A methionine on a loop rich in glycine and proline was the most distinctive residue of this site, with side chains from two binder helices gathered around it. It belonged to the target, a bacterial DUF4410 domain-containing protein.

The target sequence: MLLAGAAGGIRWTPPKSWKAQPERPMRAATYTVPAAPGDAEPGECAVFYFGPGQGGGVDENIRRWIGQFSAVDGKPATRAASVRGMKVTHIDVSGSYAGMGGPMAPARTPKPGYRLLGAIIEGPEGAVFFKLTGPAKTVAAARAEFEAMIESAAKG

The starting design, an 82-residue minibinder: MSLAERIKKKILKVSKELNKYVKAEKYDKEEAKKKLEEAKKKAEEWEKELKESGEPVDVLDDLDILLFYLKQLIKELEEKLQ

A model of the two together, with the target as the first chain:
Amino acid sequence: MLLAGAAGGIRWTPPKSWKAQPERPMRAATYTVPAAPGDAEPGECAVFYFGPGQGGGVDENIRRWIGQFSAVDGKPATRAASVRGMKVTHIDVSGSYAGMGGPMAPARTPKPGYRLLGAIIEGPEGAVFFKLTGPAKTVAAARAEFEAMIESAAKG
Amino acid sequence: MSLAERIKKKILKVSKELNKYVKAEKYDKEEAKKKLEEAKKKAEEWEKELKESGEPVDVLDDLDILLFYLKQLIKELEEKLQ
């Protein structure tokens, strides 16, 4: 696997169609996700790892991600899963997405029709956070690839 | 080293220090209180510095995650010391 990602004592295989962005000091990885037909912009999958015991609790981060939407369509969905003995928590949220830069950034017009698919893998060296965001059709088109990437996670 | 990288390292260092007190069964309460107040002051200073910095929005979003974690530790330690 020439392009496997790694952080927090785990490795994963990103989808071939996703383009890795240059390294960023705050992120273990960032991928550009191809726009689905009809969408004006691509999606983004950001991977965060902050060190052992860092980054906050699973529930707190799920609440933070939901809070990045100024309006939520329907109810956010969470589910528990396991990958090779590692606990995984998934989140699925759709709505008007406003979460760029947090309280430190200028106010932004929320983007309607956005979806966030998140996964938090509790690995041997702490949690690794996977956050896929983008226009709803784009995220829907990428969902199987995102889930396959999460299922590819292995210790080492 | 960039401003963002320096602040990132400082946030993580303070977070690691507070986490030790949050998890400890036995600890010096007066030292913990001192570290807690220093952390609260630093978090406010870093947030203000970043607001005024002109850093790109995606950099600020990444640092917001770290500040969120630090503020969670501050709250937990405040509750423990009451």
């Amino acid at each position: 696997m020439l392009l496997a990602g790694a952080a927090g004592g785990i490795r994963w295989t990103p989808p071939k169609s996703w383009k890795a962005q240059p390294e960023r000091p705050m992120r273990a990885a960032t991928y550009t996700v191809p726009a689905a037909p009809g969408d004006a912009e691509p999606g983004e999958c950001a991977v965060f790892y902050f060190g052992p015991g860092q980054g906050g609790g699973v529930d707190e981060n799920i609440r933070r991600w939901i809070g990045q939407f100024s309006a939520v369509d329907g109810k956010p969905a969470t589910r528990a899963a396991s990958v090779r003995g590692m606990k995984v928590t998934h989140i699925d949220v759709s709505g008007s997405y406003a979460g760029m830069g947090g309280p430190m950034a200028p106010a932004r017009t929320p983007k309607p029709g956005y979806r966030l698919l998140g996964a938090i893998i509790e690995g041997p060296e702490g949690a690794v956070f996977f956050k896929l965001t983008g226009p709803a059709k784009t995220v829907a088109a990428a969902r199987a690839e995102f889930e396959a990437m999460i299922e590819s996670a292995a210790k080492g | 080293m960039s401003l963002a990288e320096r602040i990132k390292k400082k946030i993580l260092k303070v977070s690691k220090e507070l986490n030790k007190y949050v998890k400890a069964e036995k600890y010096d309460k007066e030292e913990a209180k001192k570290k807690l107040e220093e952390a609260k002051k630093k978090a406010e200073e870093w947030e203000k510095e970043l607001k005024e910095s002109g850093e790109p929005v995606d950099v600020l979003d990444d640092l917001d995650i770290l500040l969120f974690y630090l503020k969670q530790l501050i709250k937990e330690l405040e509750e423990k010391l009451q």

That methionine was target M104. The binder's third helix ran past it and also met target F48 and F50 on strands, E60 and R64 on a helix, and the loop from G53 to G56. Another target loop, carrying R24, P25, M26 and R27, lay against the binder's first and third helices.

Each round made one or two mutations in the working design, meaning the best design so far. All structures and outcomes here came from computer prediction, and none was measured in an experiment.

## Round 1: F68Y and Q72T

With F68Y and Q72T in the third helix, the binder ranked better. Threonine stayed against target E60 and added a hydrogen bond to it, while tyrosine kept the phenylalanine's contact with target R64 but left E60. Binder Y69 and the backbone of L12 also gained hydrogen bonds to target Q54. The added polar contacts may explain the gain, though neither mutation was tested alone. Both entered the working design.

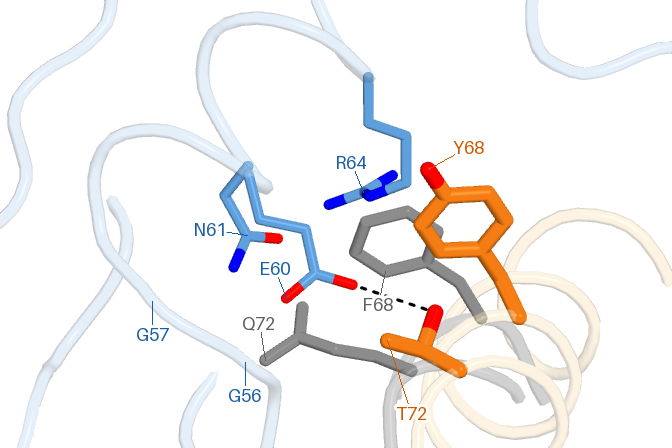
F68Y and Q72T with target G56, G57, E60, N61 and R64, showing old side chains in gray, new ones in orange and target residues in blue. Throughout, dashed lines are the polar contacts of just the one model drawn; the text counts only contacts that most of the models share.

## Round 2: L50M and D62N

L50M, in the second helix, and D62N, in the third, were together predicted to be deleterious. Methionine touched target M104 as leucine had. Asparagine exchanged the aspartate's salt bridge to target R27 for hydrogen bonds to the backbone of target P25 and M26. Losing a negative charge beside an arginine was a plausible cost, but the two effects could not be separated.

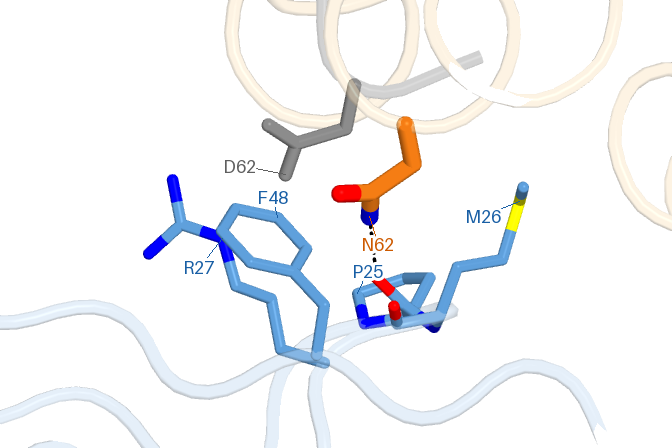
D62N beside target P25, M26, R27 and F48.

## Round 3: S15T and N19S

The first-helix pair S15T and N19S was predicted to be neutral. Threonine rested against target Q54, which serine had only grazed, and position 19 lost its faint contact with target G53. Binder Y69 also gave up its hydrogen bonds to those residues. Gains and losses may have cancelled, and the working design stayed as it was.

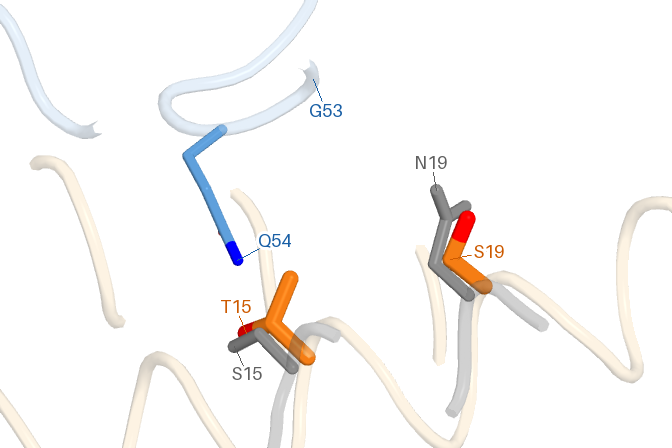
S15T and N19S with target G53 and Q54.

## Round 4: Y68F and Y69L

Y68F combined with Y69L ranked worse. Position 68 still met target R64 without its hydroxyl. Binder Y69 had lain along target Q54, G55 and G56, hydrogen bonding to Q54 and the G53 backbone, whereas leucine reached only G55. Glycines leave the backbone exposed, so a flat ring with a polar group probably suited this loop better, although Y68F may have shared the blame.

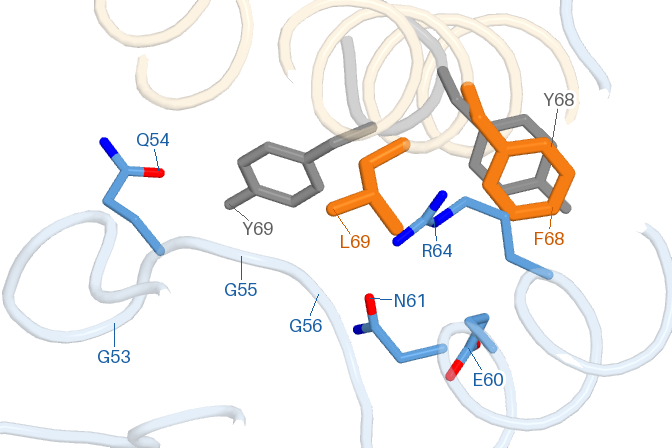
Y69L and Y68F with target G53 to G56, E60, N61 and R64.

## Round 5: L50V

L50V alone ranked far worse. The leucine had been among the side chains surrounding target M104, and with valine the binder could not be placed reliably on the target. Valine is shorter and less at home in a helix, so it may have loosened that nonpolar cluster or unsettled the second helix.

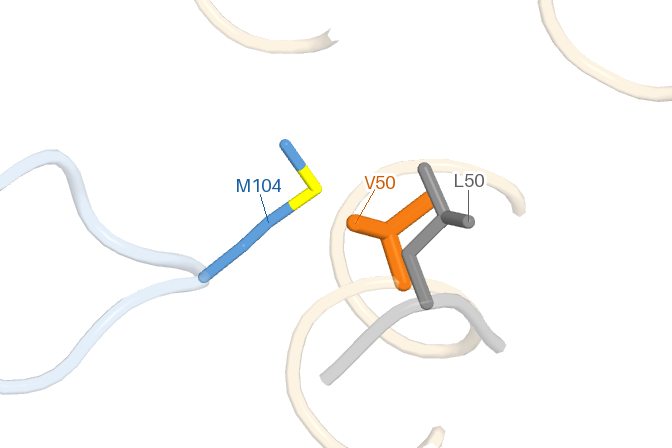
L50V near target M104, with the variant laid onto the earlier design's pose.

## Round 6: K51Q and L60V

Together, K51Q and L60V were predicted to be strongly deleterious. Binder K51, in the second helix, and L60, in the third, had both leaned on target M104. The variant gave no trustworthy arrangement of the complex, so there were no new contacts to read, and this round alone could not say which mutation mattered.

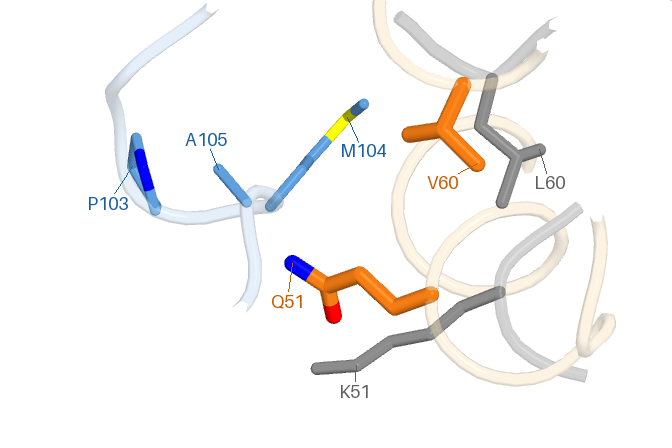
K51Q and L60V with target P103, M104 and A105.

## Round 7: D64N and L66I

With D64N and L66I in the third helix, the modelled interaction got much weaker. Binder D64 had touched target M104, while L66 had lain against target M26 and F50. Afterwards the binder's position was uncertain. One mutation removed a charge and the other moved a side-chain branch, and either or both could have been responsible.

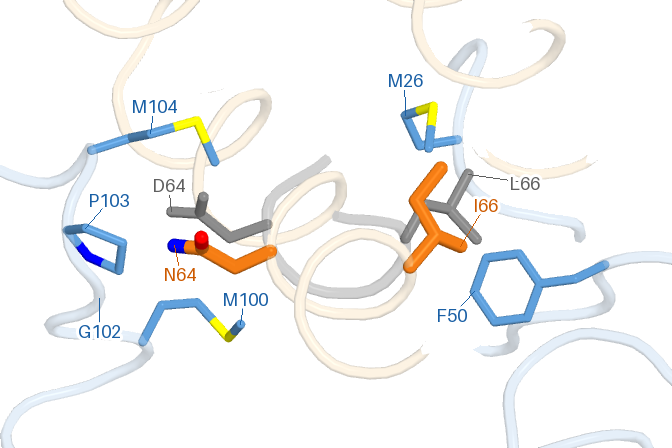
D64N and L66I with target M26, F50, M100 and G102 to M104.

## Round 8: L60V

Tried by itself, L60V was expected to hurt badly. Leucine had contacted target M104, and valine again left no dependable model of the complex. This mutation was therefore enough to produce a drop like that in round 6, without K51Q. As at binder position 50, the likely reasons were valine's shorter reach and its branch close to the helix backbone.

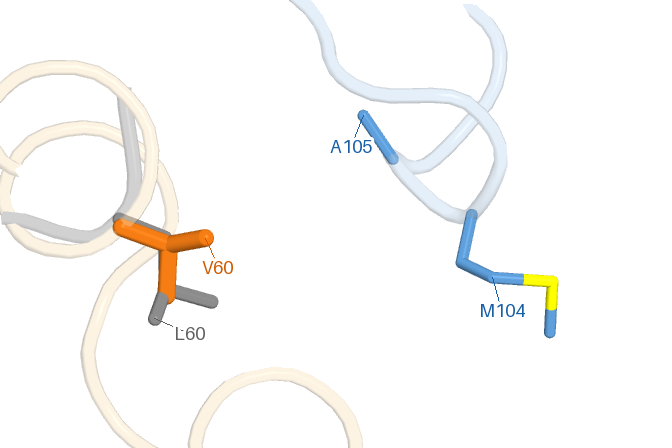
L60V beside target M104 and A105.

## Round 9: L66I

L66I on its own ranked worse. Isoleucine held on to target F50 but lost the leucine's contact with target M26, which suggested that spanning both depended on shape, since the two side chains are the same size. The drop was smaller than in round 7, implying that D64N had added to the damage there, at least in that combination.

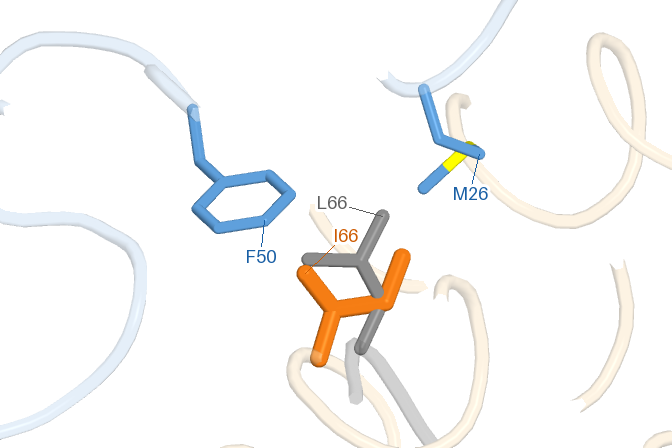
L66I with target M26 and F50.

## Round 10: D62E

D62E weakened the modelled interaction. Glutamate remained against target M26 and F48 but did not make the aspartate's salt bridge to target R27. Next door, binder D61 switched its salt bridge from target R108 to R64. Keeping the charge was evidently insufficient, perhaps because the extra carbon put the carboxylate out of position. Both this variant and the asparagine of round 2 had lost the R27 pairing.

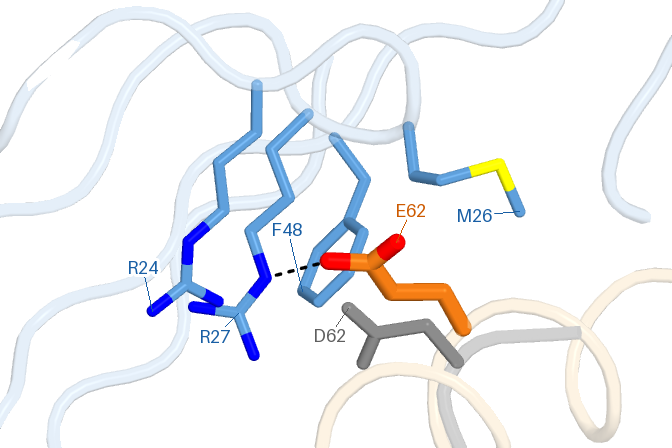
D62E among target R24, M26, R27 and F48.

## Round 11: L63R

The third-helix mutation L63R was predicted to be highly deleterious. Leucine had made a nonpolar contact with target M26, and with arginine no credible placement emerged. A long, charged side chain was probably hard to accommodate against a methionine, where it would have to shed water with little in return.

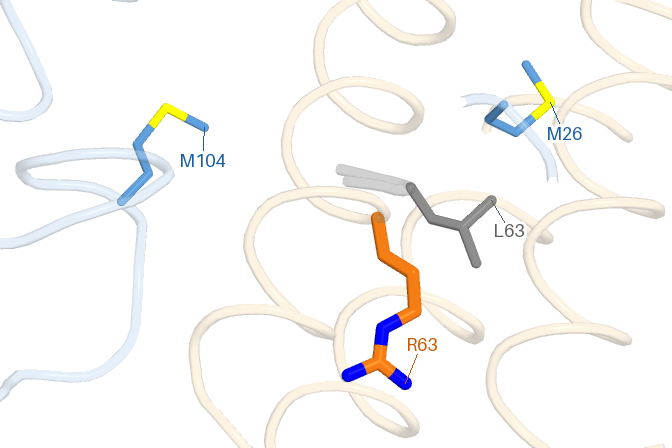
L63R with target M26 and M104.

## Round 12: L60Y

L60Y ranked far below the working design. In place of the leucine's contact with target M104, there was only a complex too uncertain to interpret. With both a smaller valine and a larger tyrosine faring so poorly, binder position 60 appeared to need a close fit in size and shape.

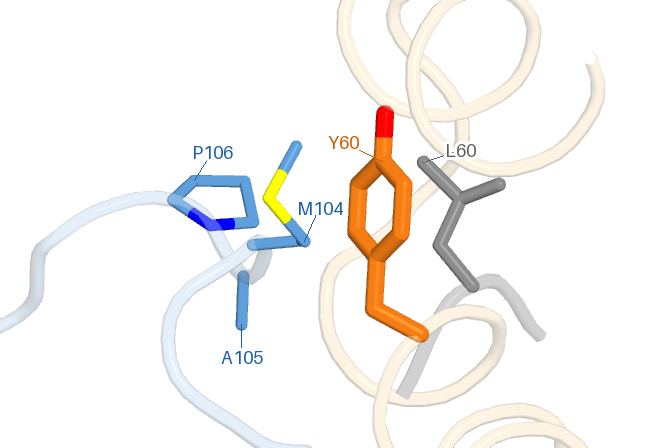
L60Y beside target M104, A105 and P106.

## Round 13: L12M and D58W

L12M, in the first helix, and D58W, in the third, were jointly expected to hurt. Position 12 still touched target Q54 but lost its backbone hydrogen bond there. Tryptophan lay against target R24, where aspartate had formed a salt bridge, and binder D61 lost its own bridge to target R108. These polar losses offered a likely explanation without singling out either mutation.

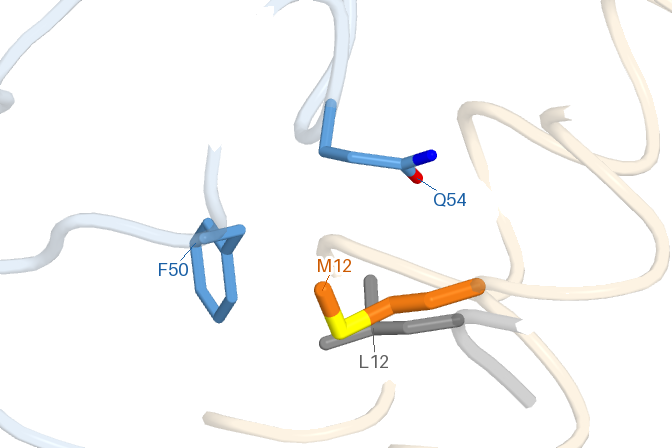
L12M with target F50 and Q54.

## Round 14: I65W

I65W, in the middle of the third helix, strengthened the modelled interaction. Isoleucine had contacted target F48, F50 and R64. Tryptophan kept these, extended to N61, F129 and the target's own W65, and hydrogen bonded to target N61. This largely aromatic pocket seemed to have had room to spare, which a broad indole ring could fill while also offering a hydrogen bond donor. I65W joined the working design.

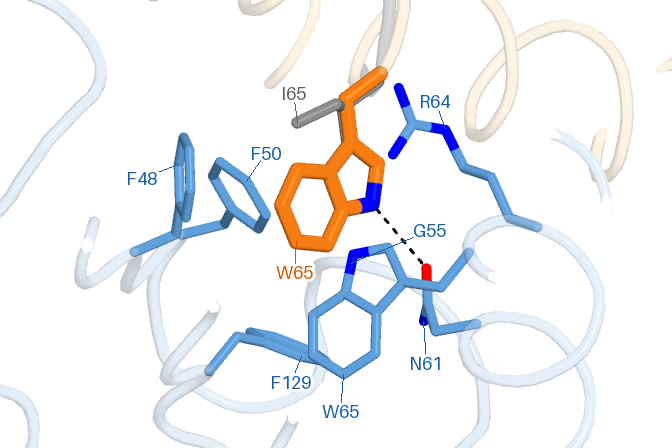
Binder I65W among target F48, F50, G55, N61, R64, W65 and F129.

## Round 15: V57E and L67F

V57E and L67F, both in the third helix, were predicted to be beneficial. Valine had rested on target P106, whereas glutamate only brushed A105 and P106. Phenylalanine took over the leucine's contact with target M104. Elsewhere, binder D64 gained hydrogen bonds to the backbone of target M104 and A105, and the backbone of binder D58 gained one to target R24. The M104 loop may have settled more snugly, but the mutated residues' own contacts did not explain the gain. Both mutations were carried forward.

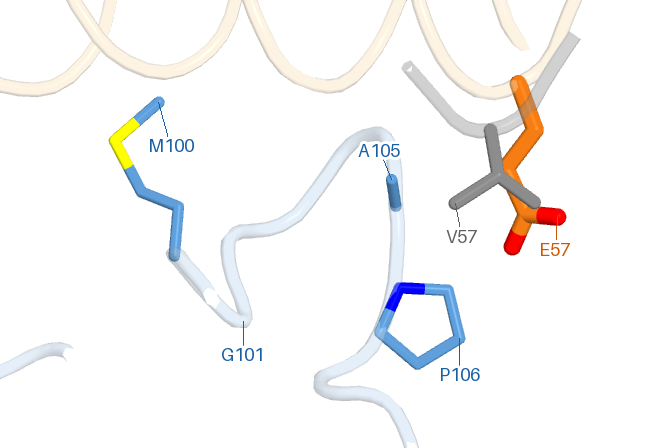
V57E with target M100, G101, A105 and P106.

## Round 16: K51V

K51V ranked about level with the working design. Valine touched target M104 as lysine had, suggesting that this second-helix position supplied nonpolar surface and did not need its charge. A few contacts elsewhere disappeared at no clear cost, including the hydrogen bond from binder D64 to the target M104 backbone. The mutation was not kept.

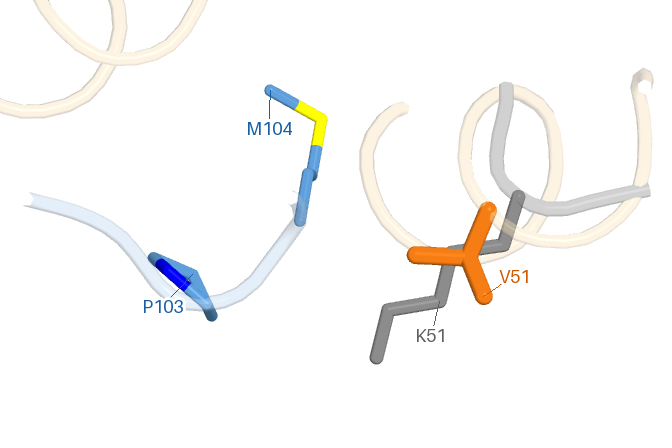
K51V beside target P103 and M104.

## Round 17: Y69H

Y69H left the modelled interaction essentially unchanged. Histidine lost the tyrosine's hydrogen bonds to target G53 and Q54, but still covered G55 and G56 and found a hydrogen bond to target E60. Unlike the leucine of round 4, it offered a flat, polar ring, which may be why it was tolerated. The working design retained tyrosine.

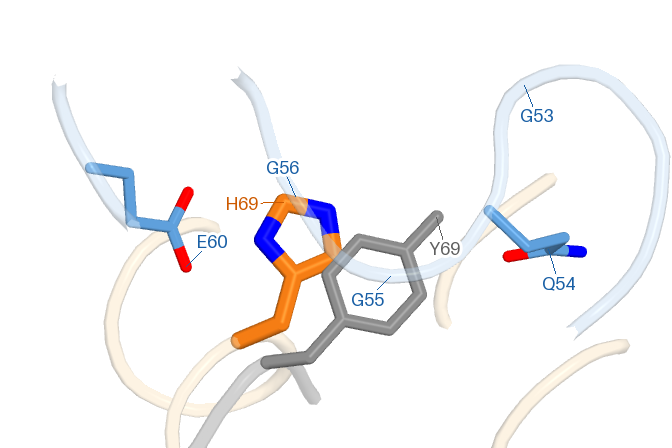
Y69H with target G53 to G56 and E60.

## Round 18: E55D and D58Y

E55D together with D58Y ranked worse. Binder position 55, in a loop, had no lasting contact with the target in either form. Tyrosine at 58 preserved the contact and backbone hydrogen bond with target R24 but could not make the salt bridge. That loss, shared with round 13, was the likeliest cause, though position 58 was never changed alone.

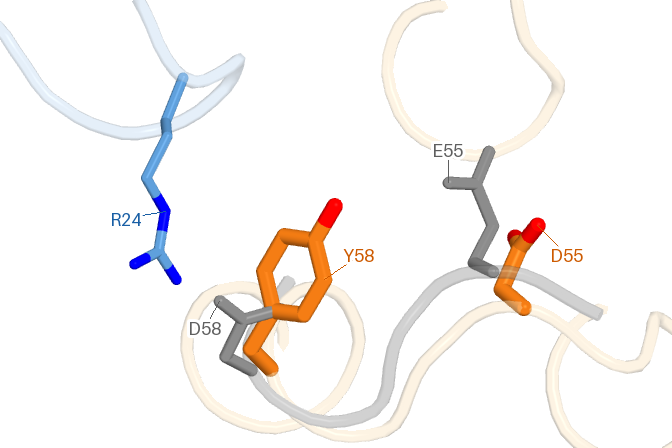
D58Y and E55D with target R24.

## The final design

The best design overall was the one from round 15, carrying V57E, I65W, L67F, F68Y and Q72T. It ranked far better than the start, and its interface was predicted with confidence.

Its sequence: MSLAERIKKKILKVSKELNKYVKAEKYDKEEAKKKLEEAKKKAEEWEKELKESGEPEDVLDDLDWLFYYLKTLIKELEEKLQ

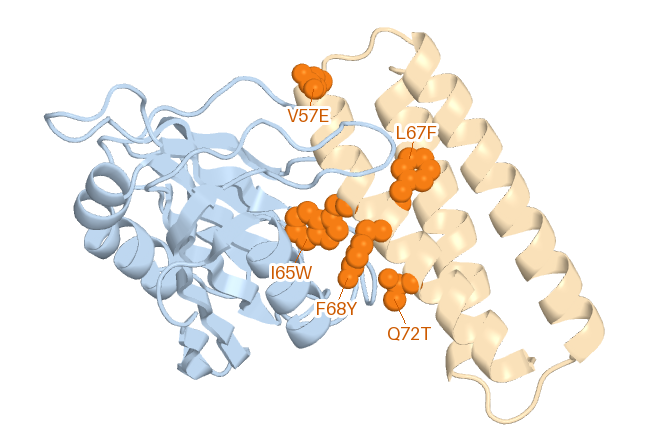
The whole final complex, with the target in pale blue, the binder in pale orange and side chains that differ from the start as orange spheres.

The predictions favored a binder whose third helix carried most of the interface. At its center they preferred tryptophan at 65, reaching into the aromatic pocket around target F48, F50 and F129, and this was the only gain traced to a single mutation. Around target M104 they favored leucines at binder 50 and 60, while 51 accepted lysine or valine. Leucines at binder 63 and 66 likewise suited target M26.

Facing target R24 and R27, the predictions favored aspartates at binder 58 and 62, and aspartate also seemed worth keeping at 64, beside the M104 loop. Over the target's G55 and G56, a polar ring at binder 69 served well, whether tyrosine or histidine. Binder Y68 with T72, and E57 with F67, were supported only as pairs.

The changes to avoid, by these predictions, were valine at binder 50 or 60, tyrosine at 60, arginine at 63, isoleucine at 66, a longer acid at 62 and probably any loss of charge at 58 or 62. In the models, this target had room for more bulk in its aromatic pocket, but several of the leucines against its methionines did not tolerate even a conservative replacement.